The target is a lipoyl-binding domain-containing protein from an Elusimicrobiota bacterium.

Target sequence: MRLNEINDINKWFNESDLIELGFKKGDFKFNFVKAGENSGGVKISSNLISVNSPGVGIFNFSKKGKSVVIKEGSAVKKGDVLGYVRVLNKDVEVTSPVSGKIKVISVDDGSVVEYAQLLFIIE

Starting nanobody, numbered sequentially along the chain: QVQLQESGGGLVQAGGSLRLSCAASGSSISNDLVGWYRQAPGKQREFVAISYRSQDLAAGSVKGRFTISRDNAKNTVYLQMNSLEPEDTAVYYCNVDDGTDNYWGQGTQVTVSA

Predicted complex (target, then binder):
């Protein structure tokens, strides 16, 4: 399973009118779901879950005056803050929807991100 | 402190083009997140386009039609709007986020007639 394929499908889905898309590739099932005003997780069958941007703005791993150190392989619990998106002068928390490990980080610190852009994959 | 003044709005027929300008004063915006947002009557303000350093992004509804740009020497942000549709009718606001504070212009009306 290539990261580029997941990203391409995610981009297509977010530009579509669909609310939910089910997809199977190999032994994995993917379920893309648009969250209303918050980023939704993409549920991947068995063990991979996407974490998407809750809005348009600048992504950072840590808030001013706080330090959040995560990297690929880091253990996370449901609700852990993975980073922040500054949306119209407000920091919106990006949290893990599940417990697991960070498999992919698809965003750089200080990057411009769009609504529902893939930021993390949790396994 | 940054002050923003939009201009270039007006009435245009569908299929036409307009270029909006947002002149900033008070301090340089060259390293800031800049953007355009719009609000139609009775609707929430929505994202149109943003630019940060070498990264530009436009909303899906205007992708390929609207282009954000800036001229740092003039401390000015632009929005080139092509292939305008009646659904693009709104007040367009310039926005600058310098990392600490968020600044808005007064807005400029764009009206697209069928």
């Amino acid at each position: 399973m290539r990261l580029n394929e997941i990203n391409d499908i995610n981009k297509w889905f977010n530009e579509s009118d669909l609310i939910e898309l089910g997809f199977k590739k190999g032994d994995f099932k993917f379920n893309f779901v648009k969250a209303g005003e918050n980023s939704g997780g993409v549920k991947i069958s068995s063990n991979l879950i996407s974490v998407n941007s809750p809005g348009v703005g600048i992504f950072n791993f840590s808030k001013k005056g706080k330090s959040v150190v995560i990297k690929e392989g880091s253990a996370v619990k449901k609700g852990d803050v993975l980073g922040y998106v500054r949306v119209l002068n407000k920091d919106v928390e990006v949290t893990s929807p599940v417990s697991g490990k960070i498999k992919v980080i698809s965003v750089d610190d200080g990057s411009v991100v769009e609504y529902a852009q893939l930021l993390f994959i949790i396994e | 402190q940054v002050q923003l003044q939009e201009s270039g709005g007006g009435l245009v027929q569908a299929g036409g083009s307009l270029r909006l300008s947002c002149a900033a004063s008070g301090s340089s915006i060259s390293n800031d997140l800049v953007g355009w947002y719009r609000q139609a009557p009775g609707k929430q303000r929505e994202f149109v386009a943003i630019s940060y350093r070498s990264q530009d992004l436009a909303a899906g509804s205007v992708k390929g039609r609207f282009t954000i740009s800036r001229d740092n020497a003039k401390n000015t942000v632009y929005l080139q709007m092509n292939s305008l549709e009646p659904e693009d009718t709104a007040v367009y606001y310039c926005n600058v986020d310098d990392g600490t504070d968020n600044y808005w212009g007064q807005g400029t009306q764009v009206t697209v007639s069928a």

Nothing here was measured: every structure and outcome is a computer prediction.

The first variant combined Y52S in the binder's CDR2 with D101E in CDR3 and was predicted to bind far worse than the starting design. Y52 had rested against the target's I58 and V112, while D101 only grazed its N89. The variant could not be placed reliably on the target. Losing an aromatic ring from a hydrophobic surface is a plausible cause, though the edits were not separated.

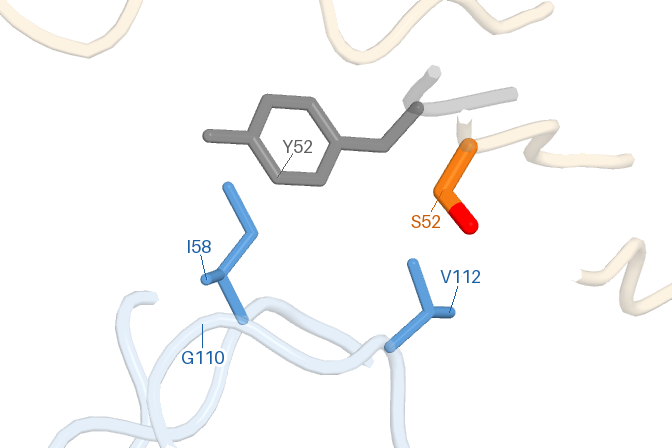
Y52S near the target's I58, G110 and V112, with the old side chain in gray, the new one in orange and target residues in blue. Each close-up shows one of several predicted models, with close polar atoms joined by dashes; the description keeps to bonds found in a majority of the models.

L57F in CDR2, paired with G99Y in CDR3, was predicted to be strongly deleterious. L57 had lain against the target's V112 and E114, and the backbone of G99 had hydrogen-bonded to its R86. No convincing binding mode emerged, perhaps because one or both of the bulky rings did not fit.

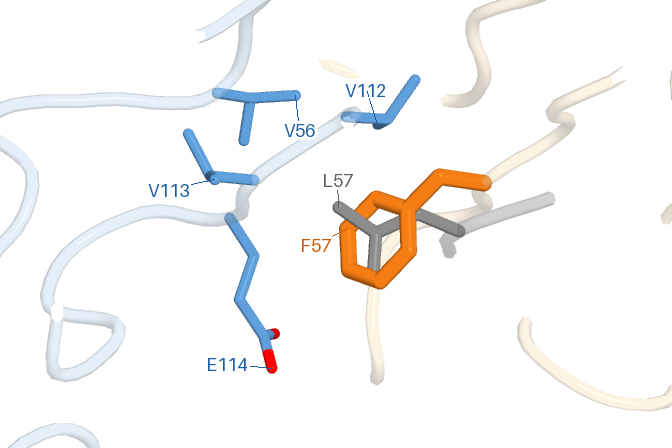
L57F beside the target's V56, V112, V113 and E114.

With I50S in CDR2 and D101T in CDR3, predicted binding was again far worse. I50 had covered the target's V56 and V112, a greasy surface that a small, polar serine would complement poorly. That makes I50S the likelier culprit, but the variant's position on the target was too uncertain to tell.

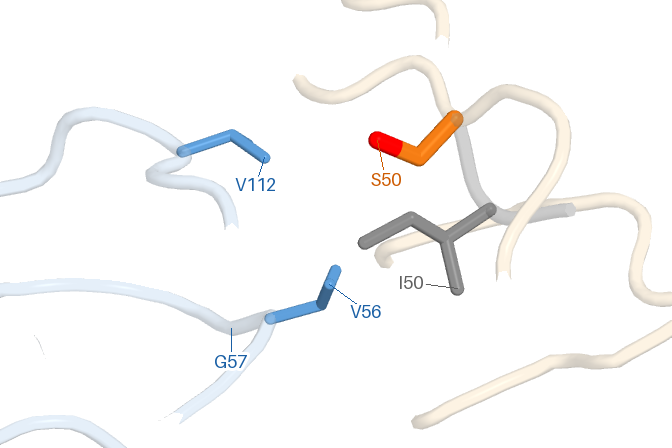
I50S with the target's V56, G57 and V112.

Y52D and G99K together were predicted to be highly deleterious, and yielded no trustworthy complex. Aspartate put a charge where the ring had met the target's I58 and V112. Lysine added a positive charge near the target's R86, which may have repelled it.

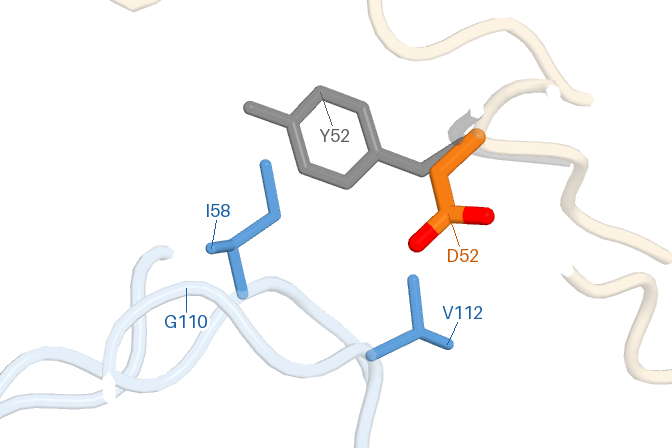
Y52D, overlaid on the earlier pose, near the target's I58, G110 and V112.

A variant carrying Y52G and the CDR3 edit N102R was also predicted to bind much worse. Glycine removed the side chain that had touched the target's I58 and V112, while a long, charged arginine replaced the asparagine against its N89. With no dependable pose, the blame could not be divided.

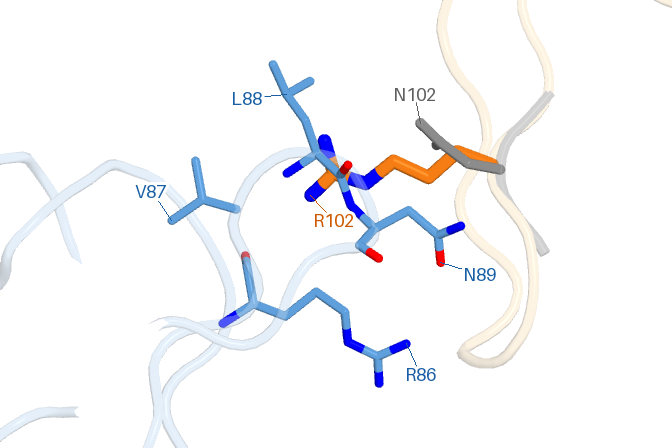
N102R, overlaid on the earlier pose, beside the target's R86, V87, L88 and N89.

Combining D101E with N102R was predicted to be deleterious, though less severely. Both original residues had been near the target's N89, and this variant could not be positioned with confidence either. Since CDR2 was intact, longer charged side chains in this part of CDR3 seemed to carry a cost of their own.

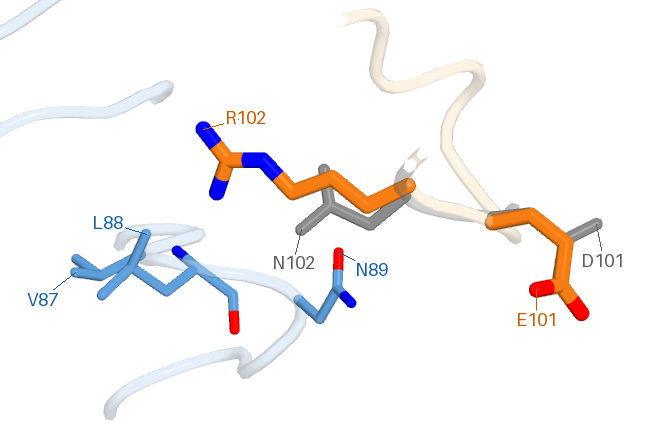
N102R and D101E near the target's V87, L88 and N89.

On its own, L57D was predicted to bind far worse. Leucine had offered a nonpolar surface to the target's V112 and E114, and no credible pose survived its replacement. Aspartate probably gave up that packing while bringing a negative charge close to the glutamate.

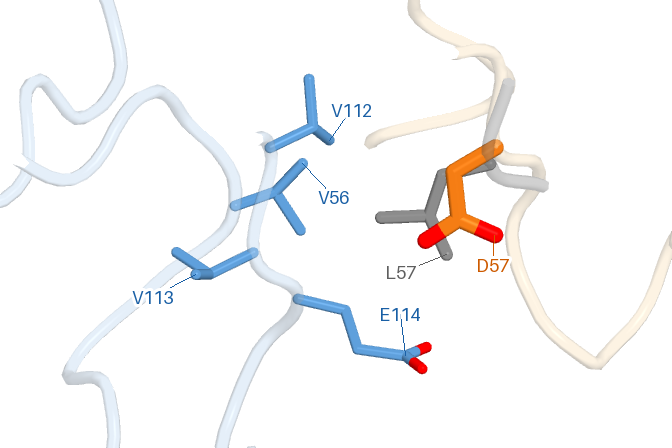
L57D beside the target's V56, V112, V113 and E114.

The pairing of D56W in CDR2 with D101S was predicted to be beneficial, and became the running best. D56 had made no consistent contact, and the tryptophan only brushed the target's V112. S101, like the aspartate before it, hardly touched the target's N89.

The clearer changes were next door. The binder's L57 now reached the target's V113, and its N102 shifted its packing from N89 to the target's L88, also hydrogen-bonding to that residue's backbone. Removing the aspartates may have let the loops settle differently, but neither edit could be credited alone.

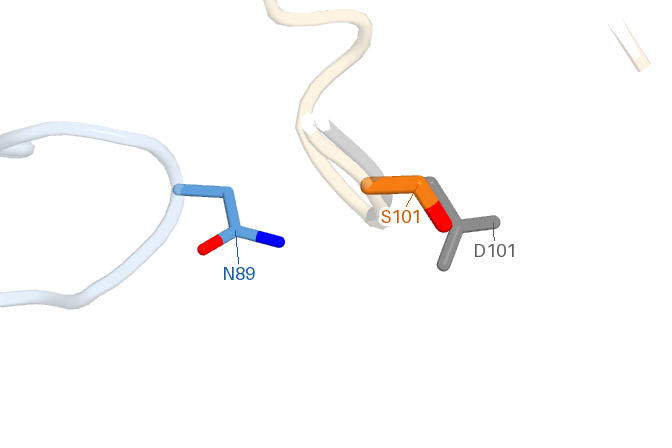
D101S near the target's N89, with the old binder overlaid on the new pose.

Y52F with S101L was predicted to bind worse than this running best. Phenylalanine kept the ring's contacts with the target's I58 and V112, and leucine remained at the fringe of its N89. The contacts did not explain the decline.

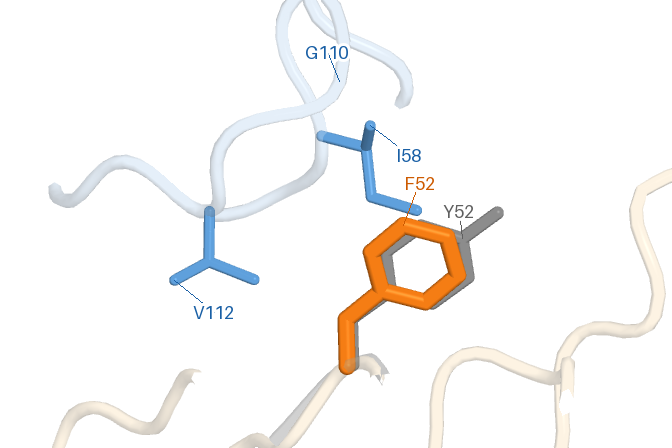
Y52F with the target's I58, G110 and V112.

The single edit N102L was predicted to improve binding and was carried forward. In the running best, asparagine had leaned on the target's L88 and hydrogen-bonded to its backbone and to N89. Leucine gave up those bonds but nestled against both residues. Elsewhere, the binder's D97 gained a hydrogen bond to the target's N89 and I50 reached its G57, while the backbone of the binder's T100 lost a bond to N89. Hydrophobic contact with L88 was apparently worth more than the polar interactions it displaced.

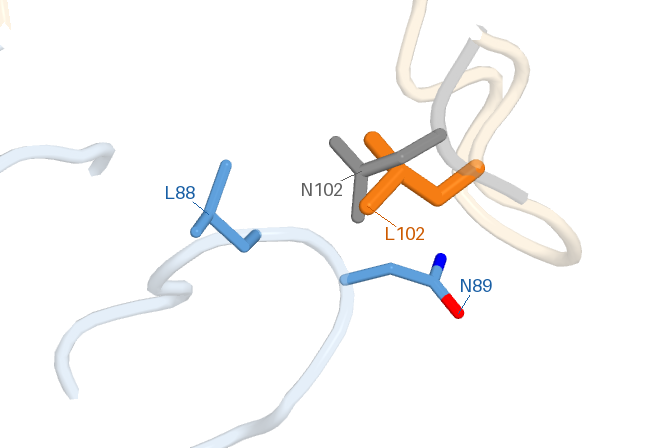
N102L against the target's L88 and N89.

Adding G99V and T100S in CDR3 was predicted to be beneficial, giving a new running best. By this stage G99 only skimmed the target's R86 and N89. V99 formed a backbone hydrogen bond to N89, as did the binder's S101, while position 100 stayed peripheral. Valine is less flexible than glycine and may have steadied the loop, although its effect was not separated from that of T100S.

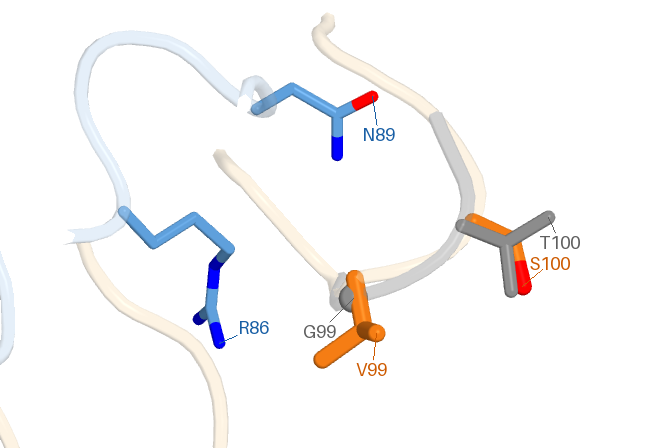
G99V and T100S near the target's R86 and N89.

Y52G combined with L102E was predicted to bind far worse than the running best, and left the binding mode unresolved. The edits removed the ring from the target's I58 and placed a charge beside its L88. Either could have undone an important hydrophobic contact.

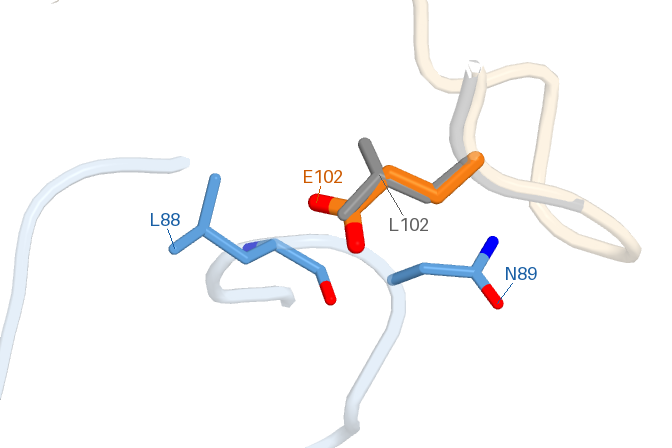
L102E, overlaid on the earlier pose, beside the target's L88 and N89.

W56E was predicted to be neutral, so tryptophan stayed. Both side chains made only glancing contact with the target's V112, though the binder's I50 lost touch with the target's G57. That such different residues performed alike suggested that the tryptophan ring contributed little.

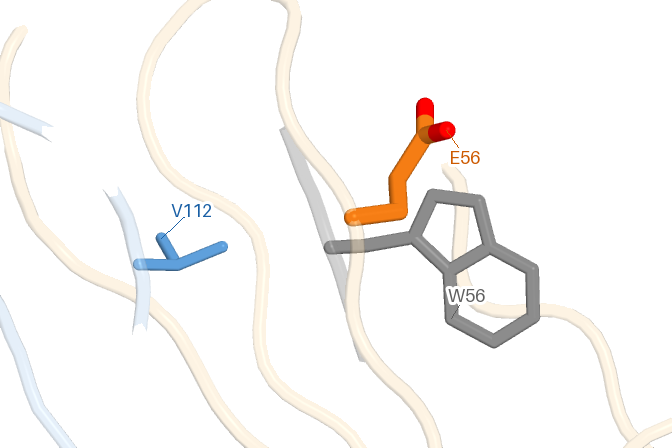
W56E near the target's V112.

The CDR2 edits Y52F and Q55L were together predicted to be strongly deleterious. F52 still met the target's I58, and L55 still lay against its S111 and V112. Leucine, however, could not reproduce glutamine's hydrogen bonds to the backbone of the target's G110 and V112. Those bonds probably mattered, although Y52F, also present in an earlier decline, may have shared the blame.

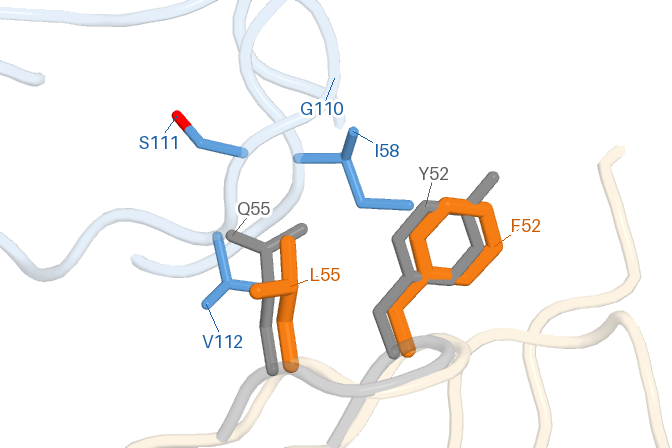
Q55L and Y52F with the target's I58, G110, S111 and V112.

I50V with L102A was predicted to bind much worse. Of the target residues that I50 had covered, valine kept V56 but lost G57 and V112. Alanine reached the target's N89 but no longer its L88. The binder's D97 and V99 lost their hydrogen bonds to N89, and D97 its packing against the target's R86. New contacts from the binder's Y52 to V112 and from its S100 backbone to N89 did not compensate. The smaller side chains seemed to underfill the interface.

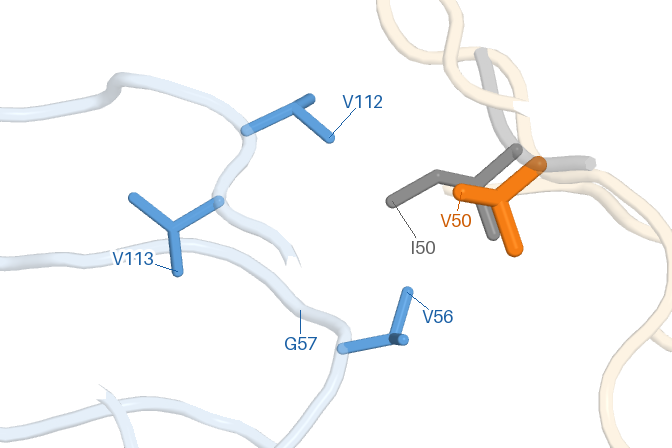
I50V with the target's V56, G57, V112 and V113.

For Y52L plus L57N, the predicted effect was severely deleterious, with no reliable placement on the target. Y52 had met the target's I58, and L57 had spanned its V112, V113 and E114. A polar residue at 57 may have been unsuitable, as aspartate had been, but the missing ring could also have contributed.

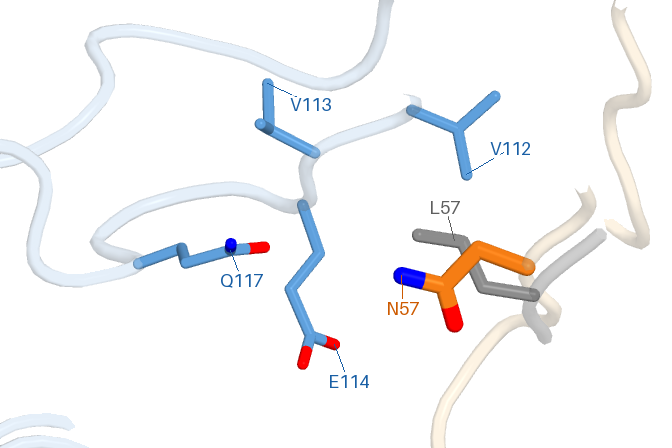
L57N beside the target's V112, V113, E114 and Q117.

L102D alone was predicted to bind far worse. Aspartate stayed against the target's N89 but lost its L88. As in the alanine variant, the binder's D97 and V99 lost their hydrogen bonds to N89, and D97 no longer lay against the target's R86. This suggested that leucine both covered L88 and helped hold CDR3 in place.

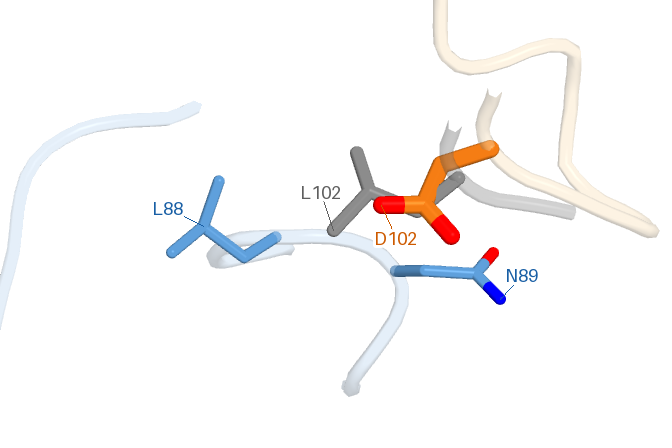
L102D near the target's L88 and N89.

The best design overall carried D56W, G99V, T100S, D101S and N102L. It was predicted to bind far better than the start, with moderate confidence in the modelled interface.

Final sequence: QVQLQESGGGLVQAGGSLRLSCAASGSSISNDLVGWYRQAPGKQREFVAISYRSQWLAAGSVKGRFTISRDNAKNTVYLQMNSLEPEDTAVYYCNVDDVSSLYWGQGTQVTVSA

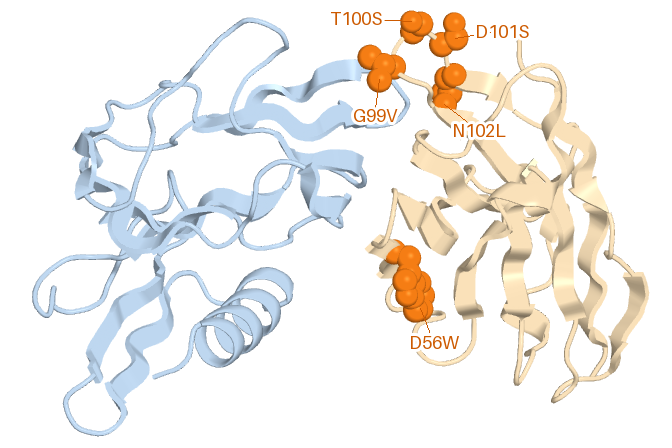
The final complex, with the target in pale blue, the binder in pale orange and side chains that differ from the start as orange spheres.

Against this target, the predictions favor well-fitted hydrophobic side chains supported by specific polar contacts. Around the target's V56, I58 and V112 to E114, that means keeping the binder's I50, Y52 and L57, backed by L33 and F47. Q55 supplies an amide for the target's backbone at G110 and V112. Of these positions, only 57 was tested alone.

At the target's L88, the predictions favor leucine at binder position 102, alongside the framework's Y37 and W104. The binder's D97 forms a salt bridge with the target's R86 and joins the backbones of V99 and S101 in hydrogen-bonding to N89. Valine at 99 and serines at 100 and 101 suit this arrangement, while position 56 appears tolerant. The changes to avoid are shrinking the hydrophobic side chains, putting charge at 57 or 102, and probably removing the hydrogen-bonding groups at 52 and 55.